Designing a minibinder against a phage antirepressor domain protein

The target is a phage antirepressor N-terminal domain-containing protein from Azospirillum. The site is a mostly helical surface toward the C-terminal end of the sequence shown, where hydrophobic side chains lie among basic ones.

Target sequence: MKHELTTVEFHGATLIAVRGETPAETLVAMKPVVEGMGLDWEEQRRKLHRHPVLASALTFATVQMPGDDQRREWAFLPLTRVNFWLATVQPGRVTNPATKAKVIEYQTKCADVLFAHFFGKAAGVPVSLTQKLVLVREARLSGFSKAELQEMWIDLGLPATEGMKARVLRRQPDLFGSRPLGQA

Starting binder: DDEEEELKELLADVLLAVYIFSDNPRDPGALKVEFRQAIRAFTKGHPSLRRFLMSLADRIDPDELAELVDKADDYYDDGDFFEEFLRRFRR

This is the structural model for those sequences.
Amino acid sequence: MKHELTTVEFHGATLIAVRGETPAETLVAMKPVVEGMGLDWEEQRRKLHRHPVLASALTFATVQMPGDDQRREWAFLPLTRVNFWLATVQPGRVTNPATKAKVIEYQTKCADVLFAHFFGKAAGVPVSLTQKLVLVREARLSGFSKAELQEMWIDLGLPATEGMKARVLRRQPDLFGSRPLGQA
Amino acid sequence: DDEEEELKELLADVLLAVYIFSDNPRDPGALKVEFRQAIRAFTKGHPSLRRFLMSLADRIDPDELAELVDKADDYYDDGDFFEEFLRRFRR
């Protein structure tokens, strides 16, 4: 990793990171995050290696952390996967009450966002304009491509002209195929 | 006030649409076209609001529009930026 150490703000905390060439390449050092929340590093390290969503993005780099006089290998996650990791934390493992409350609040919001996405259309439950826009903003921050965001915009029924809709339809596969999401 | 905050929120939503639907953000003409399309989408049934936002689109400097598009998802934390911008175009 040839990037300099920097910091990023995440839910009111300052995290140690390595900036990449794009915002989606911002890599967060996980051990300081885990220990700063009062969680056991070895337990979380094993989760990072075993959970398919986390392990696929886990990166190792040798850097000199603040307060350390040696370069050491550290485990990093892209910022988008830190969001997912935080959703997997068991709040009962967080001993600091203020930190526990923030984790529960975050996970509750994540559940609401996922419910609105998967069930708002299928169940006929109305999803407000504001809720739809929150989903799109979170997807943008998580690194979704413009094509993916455009499809999401139209699928959610957000305000769009006929020209905006036609642009999305022209990019969609015809009736014999669809472009796979997430293909490497 | 409440009206100002609602306008800032609407502008942030419009600019998010511009970001998402702009395939060529470095082309000032293309960016302005997307801005006008998004304004039409969000102001259906609101002709006075549409006229105001369209006049803003006509007067905005392309570099300022690009900056606003980049900041659209920070609208609640960076409201002073949007408020300052709106003040320039109300007079």
């Amino acid at each position: 990793m040839k990037h300099e150490l920097t910091t990023v703000e995440f839910h009111g905390a300052t995290l140690i990171a390595v900036r990449g060439e794009t915002p989606a390449e911002t890599l967060v050092a996980m051990k300081p995050v885990v220990e700063g929340m009062g969680l056991d590093w070895e337990e979380q390290r094993r989760k990072l290696h075993r959970h398919p969503v986390l392990a696929s993005a886990l990166t190792f780099a040798t850097v000199q952390m603040p307060g350390d006089d040696q370069r050491r290998e550290w485990a990093f996650l892209p910022l988008t996967r830190v969001n997912f990791w935080l959703a997997t934390v068991q709040p009962g493992r967080v001993t600091n009450p203020a930190t526990k409350a923030k984790v529960i609040e975050y996970q509750t919001k994540c559940a609401d966002v996922l419910f609105a996405h998967f069930f708002g259309k299928a169940a006929g439950v109305p999803v407000s304009l504001t809720q739809k826009l929150v989903l799109v903003r979170e997807a943008r921050l998580s690194g979704f491509s413009k094509a993916e965001l455009q499809e999401m915009w139209i699928d959610l029924g957000l305000p769009a002209t006929e020209g905006m809709k036609a642009r999305v339809l022209r990019r969609q596969p015809d009736l014999f195929g669809s472009r796979p999401l997430g293909q490497a | 006030d409440d009206e100002e905050e609602e306008l800032k929120e609407l502008l942030a939503d419009v600019l998010l649409a511009v970001y998402i639907f702009s395939d060529n953000p470095r082309d000032p003409g293309a960016l302005k076209v997307e801005f006008r399309q998004a304004i039409r989408a969000f102001t259906k049934g609101h002709p006075s609001l549409r006229r105001f936002l369209m006049s803003l689109a006509d007067r905005i400097d392309p570099d300022e529009l690009a900056e606003l598009v980049d900041k659209a998802d920070d609208y609640y934390d960076d409201g002073d930026f949007f408020e300052e911008f709106l003040r320039r175009f109300r007079r």

All structures and binding effects here are computational estimates that experiments would have to confirm.

The binder has 91 residues, so every residue numbered above that belongs to the target. At the start, binder helix 1 lays L16, A17, I20 and F21 against W153. Helix 2 meets the target's P159–T161 loop, while D13, D23, E34 and D73 form salt bridges with arginines. Each variant is made from, and compared with, the best design so far, which I call the working design.

With L16N+Y75I, the modelled interaction gets weaker. L16 rests against R137 and W153, whereas asparagine only hydrogen-bonds to R140. The pose shifts and the D13–R137 salt bridge goes. Loop position 75 has no lasting contact in either form, so lost hydrophobic packing at 16 is the likelier cause.

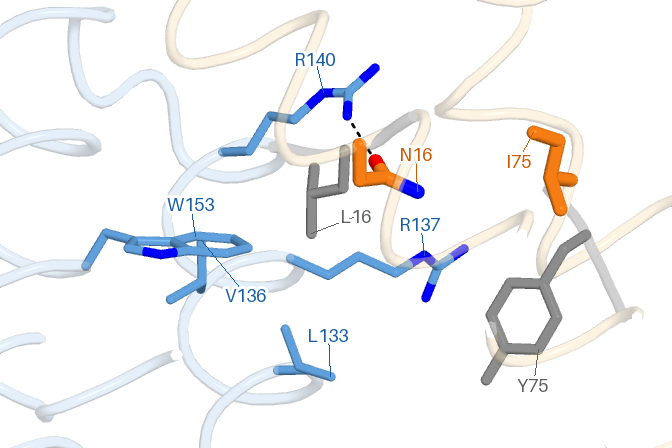
L16N+Y75I near R137, R140 and W153, with old side chains gray, new ones orange and target residues blue. Only one of the repeated predictions is pictured each time, with dashes for its possible hydrogen bonds; the discussion ignores those that don't recur across predictions.

F21L+E34T leaves predicted binding about the same. Leucine keeps F21's packing against W153 and M164 but loses its contacts with Q150 and R167. In helix 2, threonine replaces the salt bridge to R167 with a hydrogen bond. Y19 loses its packing against K146, while Q37 picks up M164 and R167, which may compensate. The starting design stays.

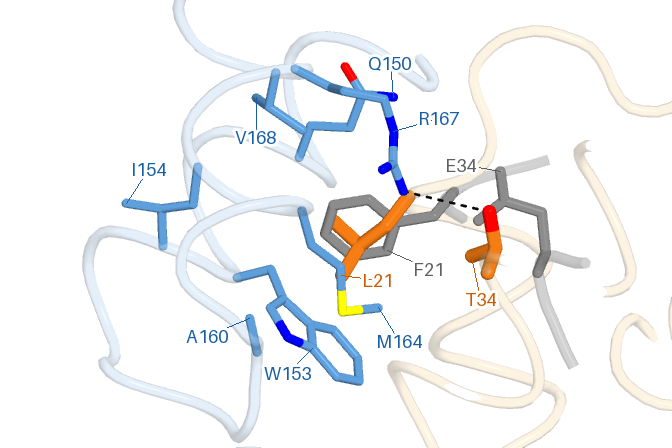
F21L+E34T beside Q150, W153, M164 and R167.

I20L+D73E is expected to be a much weaker binder. I20 normally nestles among L149, Q150 and W153, and D73, in helix 4, pairs with R140. The variant cannot be placed reliably, so there are no new contacts to read. Both mutations are conservative, which suggests that shape or reach matters at one or both positions.

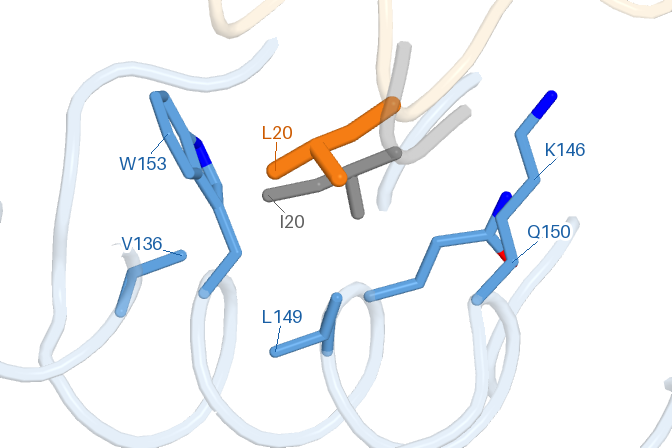
I20L among L149, Q150 and W153.

F21L+D73N+Y75Q makes little difference to the modelled interaction and is not kept. L21 again holds W153 and M164, and position 75 stays out of contact. N73 trades the salt bridge for a backbone hydrogen bond to R140, so a charge at 73 seems dispensable.

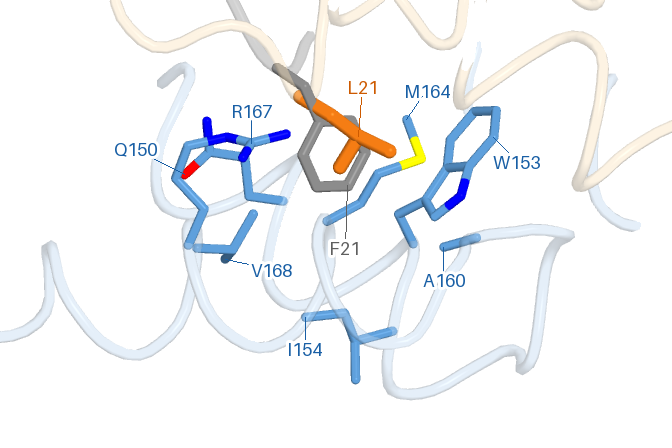
F21L next to W153 and M164.

For S22D+D23L, the modelled interaction gets much weaker, with no dependable pose. In this loop after helix 1, S22 had a backbone hydrogen bond to K146 and D23 a salt bridge to R171. Moving the acid along by one residue and putting leucine in its place may suit this polar edge poorly.

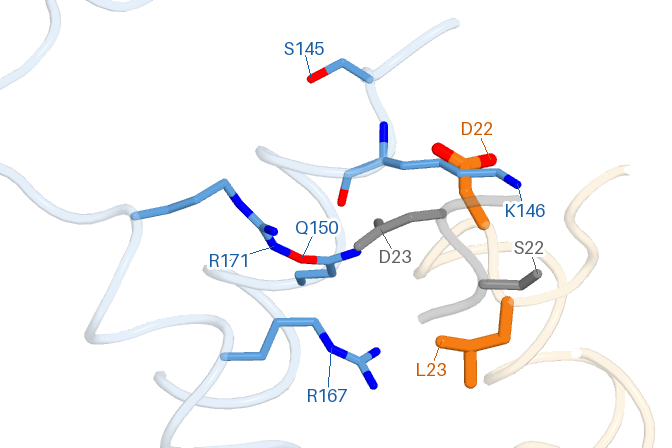
S22D+D23L laid onto the earlier pose, near K146, R167 and R171.

L16R+A72N is predicted to bind more weakly. Arginine gives up leucine's packing against R137 and W153 and only grazes L133, and the D13–R137 salt bridge is lost again. Position 72 loses a marginal contact with R137. A positive charge is plausibly unwelcome so near the target's arginines.

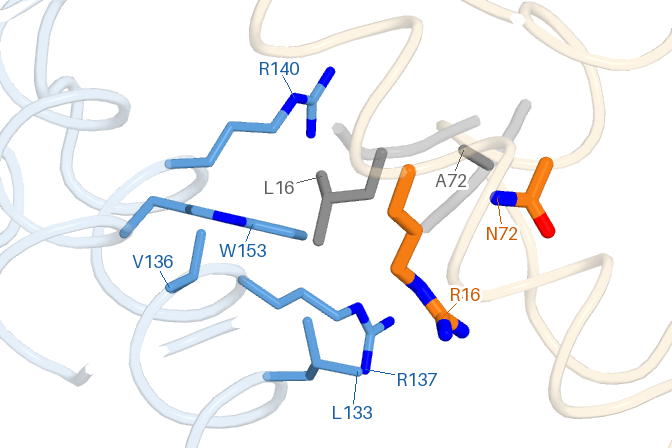
L16R+A72N near L133, R137 and W153.

F21M+P25Y also weakens the modelled interaction. Methionine reaches A160 and keeps M164 and the backbone bond to R167, but leaves Q150 and W153. Loop residue 25 only brushes K146, before and after. D23 gains contacts with Q150 and R167, while the L16–W153, E34–R167 and A41–A160 contacts disappear. I suspect that the reduced coverage of W153 matters most.

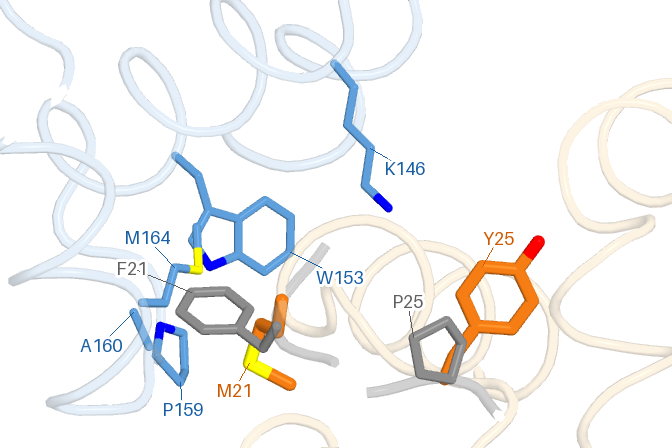
F21M+P25Y near K146, W153, A160 and M164, with the old binder laid onto the new pose.

With A41L+D70E, expected binding is essentially unchanged. The larger side chain at 41, in helix 2, adds T161 and M164 to alanine's contacts with P159 and A160, while position 70 stays off the interface. D23 takes over the R167 salt bridge from E34, and the S22–K146 bond goes. Leucine fits, but brings no net gain and is not retained.

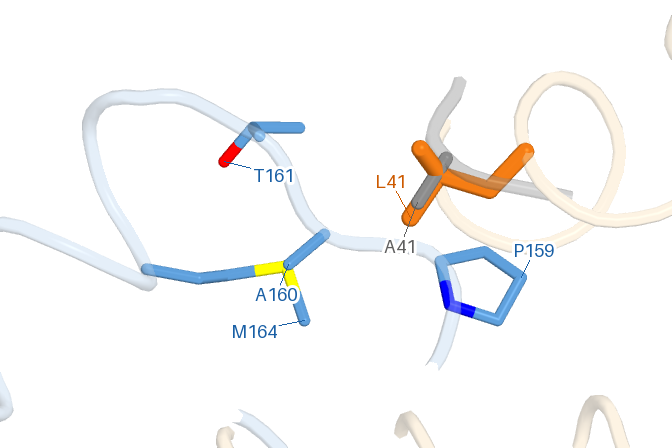
A41L against P159, A160, T161 and M164.

I20V+D73A is expected to be a much stronger binder and becomes the working design. Valine, one carbon smaller but still beta-branched, keeps isoleucine's contacts with L149, Q150 and W153. A73 lies against R140 and makes a backbone hydrogen bond to it, while neighboring D74 takes up the salt bridge. D23 also gains a hydrogen bond to Q150. The smaller side chains may let the binder seat better, though their contributions cannot be separated.

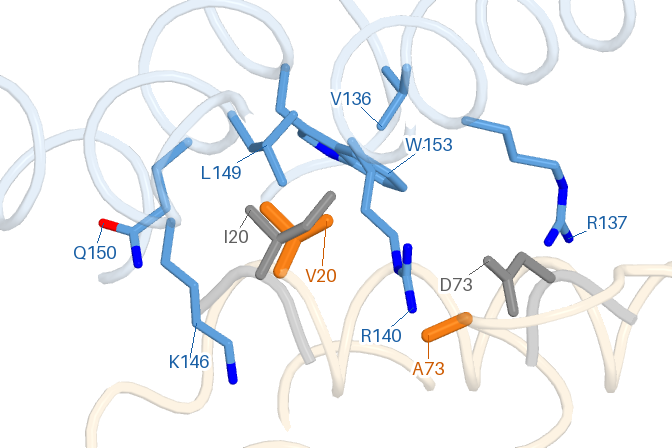
I20V+D73A near R140, L149, Q150 and W153.

On this new background, D13S+L16K+F21L makes the modelled interaction much weaker. D13's packing against L133 dwindles to glancing contacts with serine, and lysine loses R137 and scarcely reaches W153. L21 retains W153 and M164, but Y19's packing and S22's bond to K146 are lost. Since F21L was tolerated in two earlier variants, the mutations at 13 and 16 are the likelier problem.

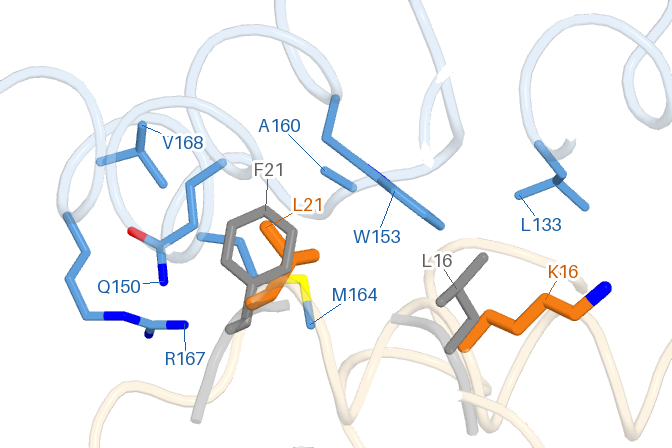
F21L and L16K around L133, W153 and M164.

A17Y+F21M+Y76D is predicted to bind far more weakly, and its placement is uncertain. A17 sits directly against W153, where a tyrosine may find no room. However, F21M also appeared in an earlier variant with weaker predicted binding, and Y76D, though it replaces a loop residue with no stable target contact, could affect the fold.

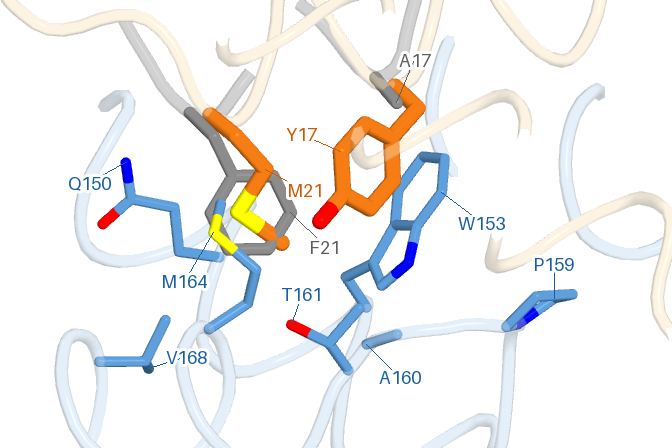
F21M and A17Y near W153, P159 and M164.

With A17K+V20T+A73P, the modelled interaction again gets much weaker, and no credible pose emerges. Lysine brings length and charge to alanine's spot against W153, threonine puts a hydroxyl into valine's largely nonpolar niche, and proline could distort helix 4 where it meets R140. Any of these might be enough.

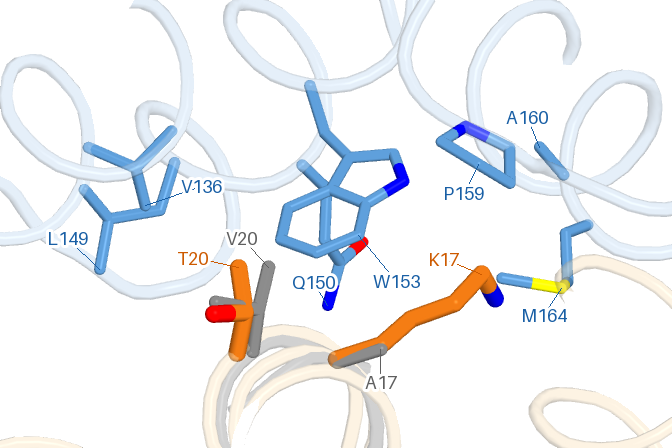
V20T and A17K laid onto the earlier pose, near L149, Q150 and W153.

L16F+E34Q+H46Q is expected to be a stronger binder, and all three mutations enter the working design. Phenylalanine keeps leucine's contacts with R137 and W153 and extends to V136. Q34 gives up the R167 salt bridge and only skims M164 and R167, while loop position 46 makes no persistent contact either way. The ring's broader hydrophobic surface is the most plausible source of the gain, although it is not tested alone.

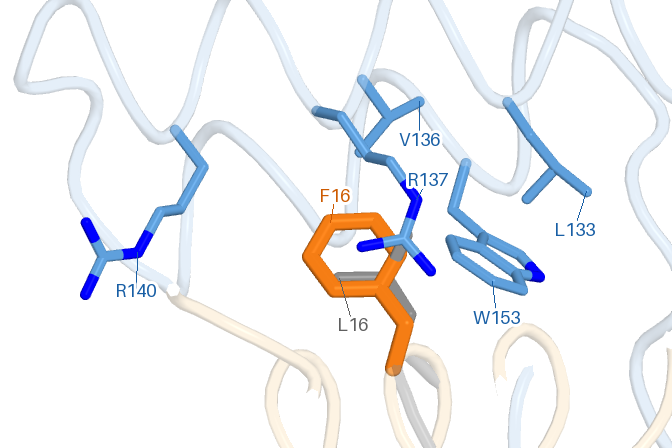
L16F beside V136, R137 and W153, with the old binder laid onto the new pose.

K44A+Y76F leaves the modelled interaction about where it was, and the working design stands. Neither loop position engages the target consistently before or after, which fits the lack of effect.

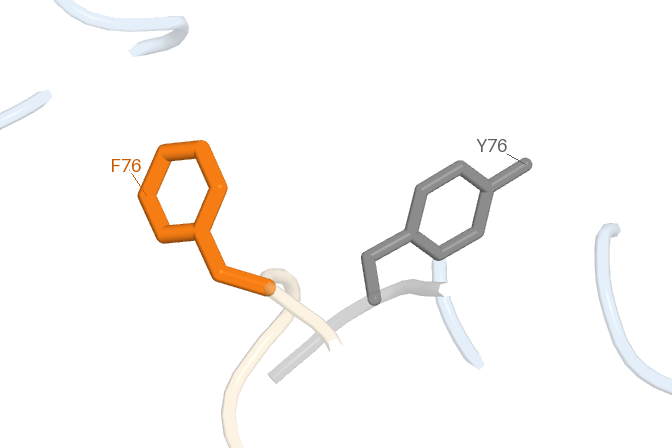
Y76F, with the old binder laid onto the new pose and no target residue close enough to draw.

For A12Y+Y76N, predicted binding hardly moves, and neither mutation is kept. Tyrosine at 12, in helix 1, only grazes R137, as alanine did, and position 76 remains out of contact. The added ring apparently finds little to bury itself against.

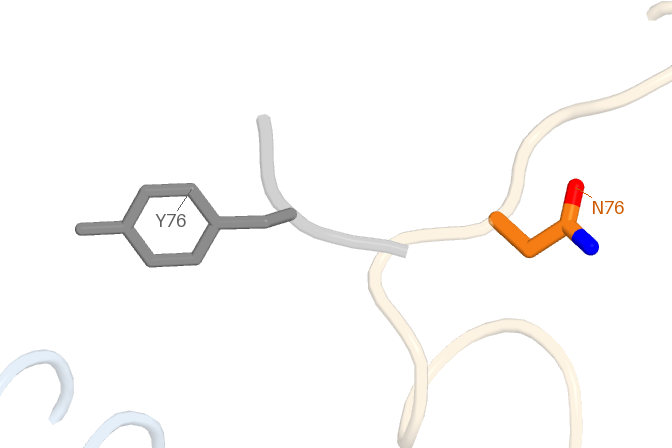
Y76N, with the old binder laid onto the new pose and no target residue within drawing range.

V20Y+D74Y is expected to be a far weaker binder and yields no trustworthy pose. Tyrosine is probably too large for valine's place among L149, Q150 and W153, and the mutation at 74 removes the acid that pairs with R140. Either or both could be responsible.

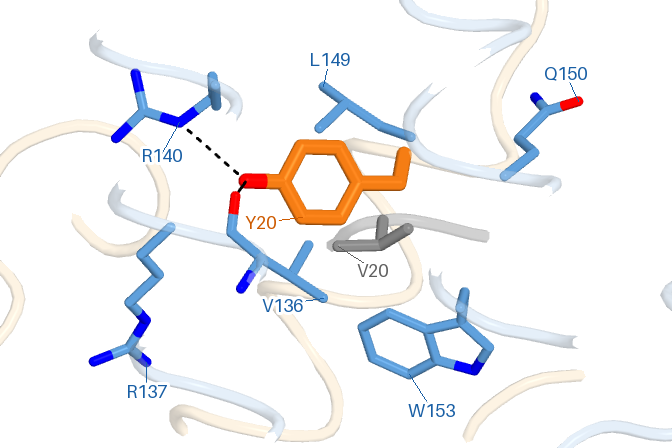
V20Y near L149, Q150 and W153.

The best design overall carries L16F+I20V+E34Q+H46Q+D73A. It has a confidently modelled interface and is expected to be a much stronger binder than the starting design.

Final sequence: DDEEEELKELLADVLFAVYVFSDNPRDPGALKVQFRQAIRAFTKGQPSLRRFLMSLADRIDPDELAELVDKAADYYDDGDFFEEFLRRFRR

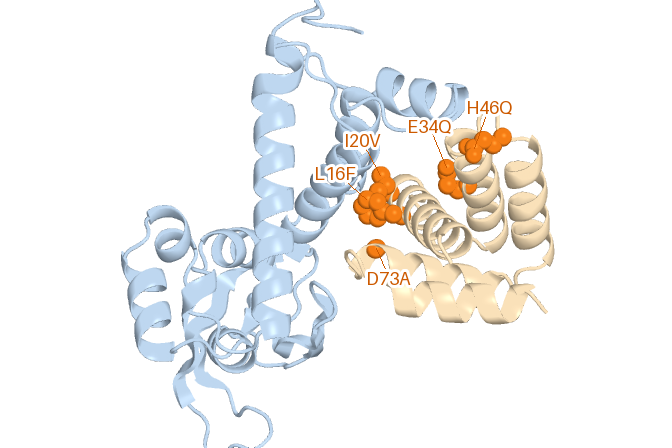
The final complex, with the target pale blue, the binder pale orange and side chains that differ from the start as orange spheres.

The predictions favor a close hydrophobic fit around the target's W153, supplied by binder positions 16, 17, 20 and 21, with F42 alongside. Position 16 does best with phenylalanine, and variants with asparagine, arginine or lysine there all lose ground. Positions 17 and 20 appear to need compact side chains, alanine and valine respectively. Variants with tyrosine or lysine at 17, or leucine, threonine or tyrosine at 20, fare badly, though always alongside other mutations. Position 21 accepts phenylalanine or leucine, with methionine more doubtful, and 41 accepts alanine or leucine.

Around that core, the models favor keeping D13 against L133, Y19 and S22 at K146, D23 at Q150, and Q37 at T161. Near R140 they favor alanine at 73 with the acid at 74, while the salt bridge from 34 appears expendable. Proline in helix 4 is best avoided, and the mutations tried at peripheral positions such as 12, 44 and 76 offer no predicted gain.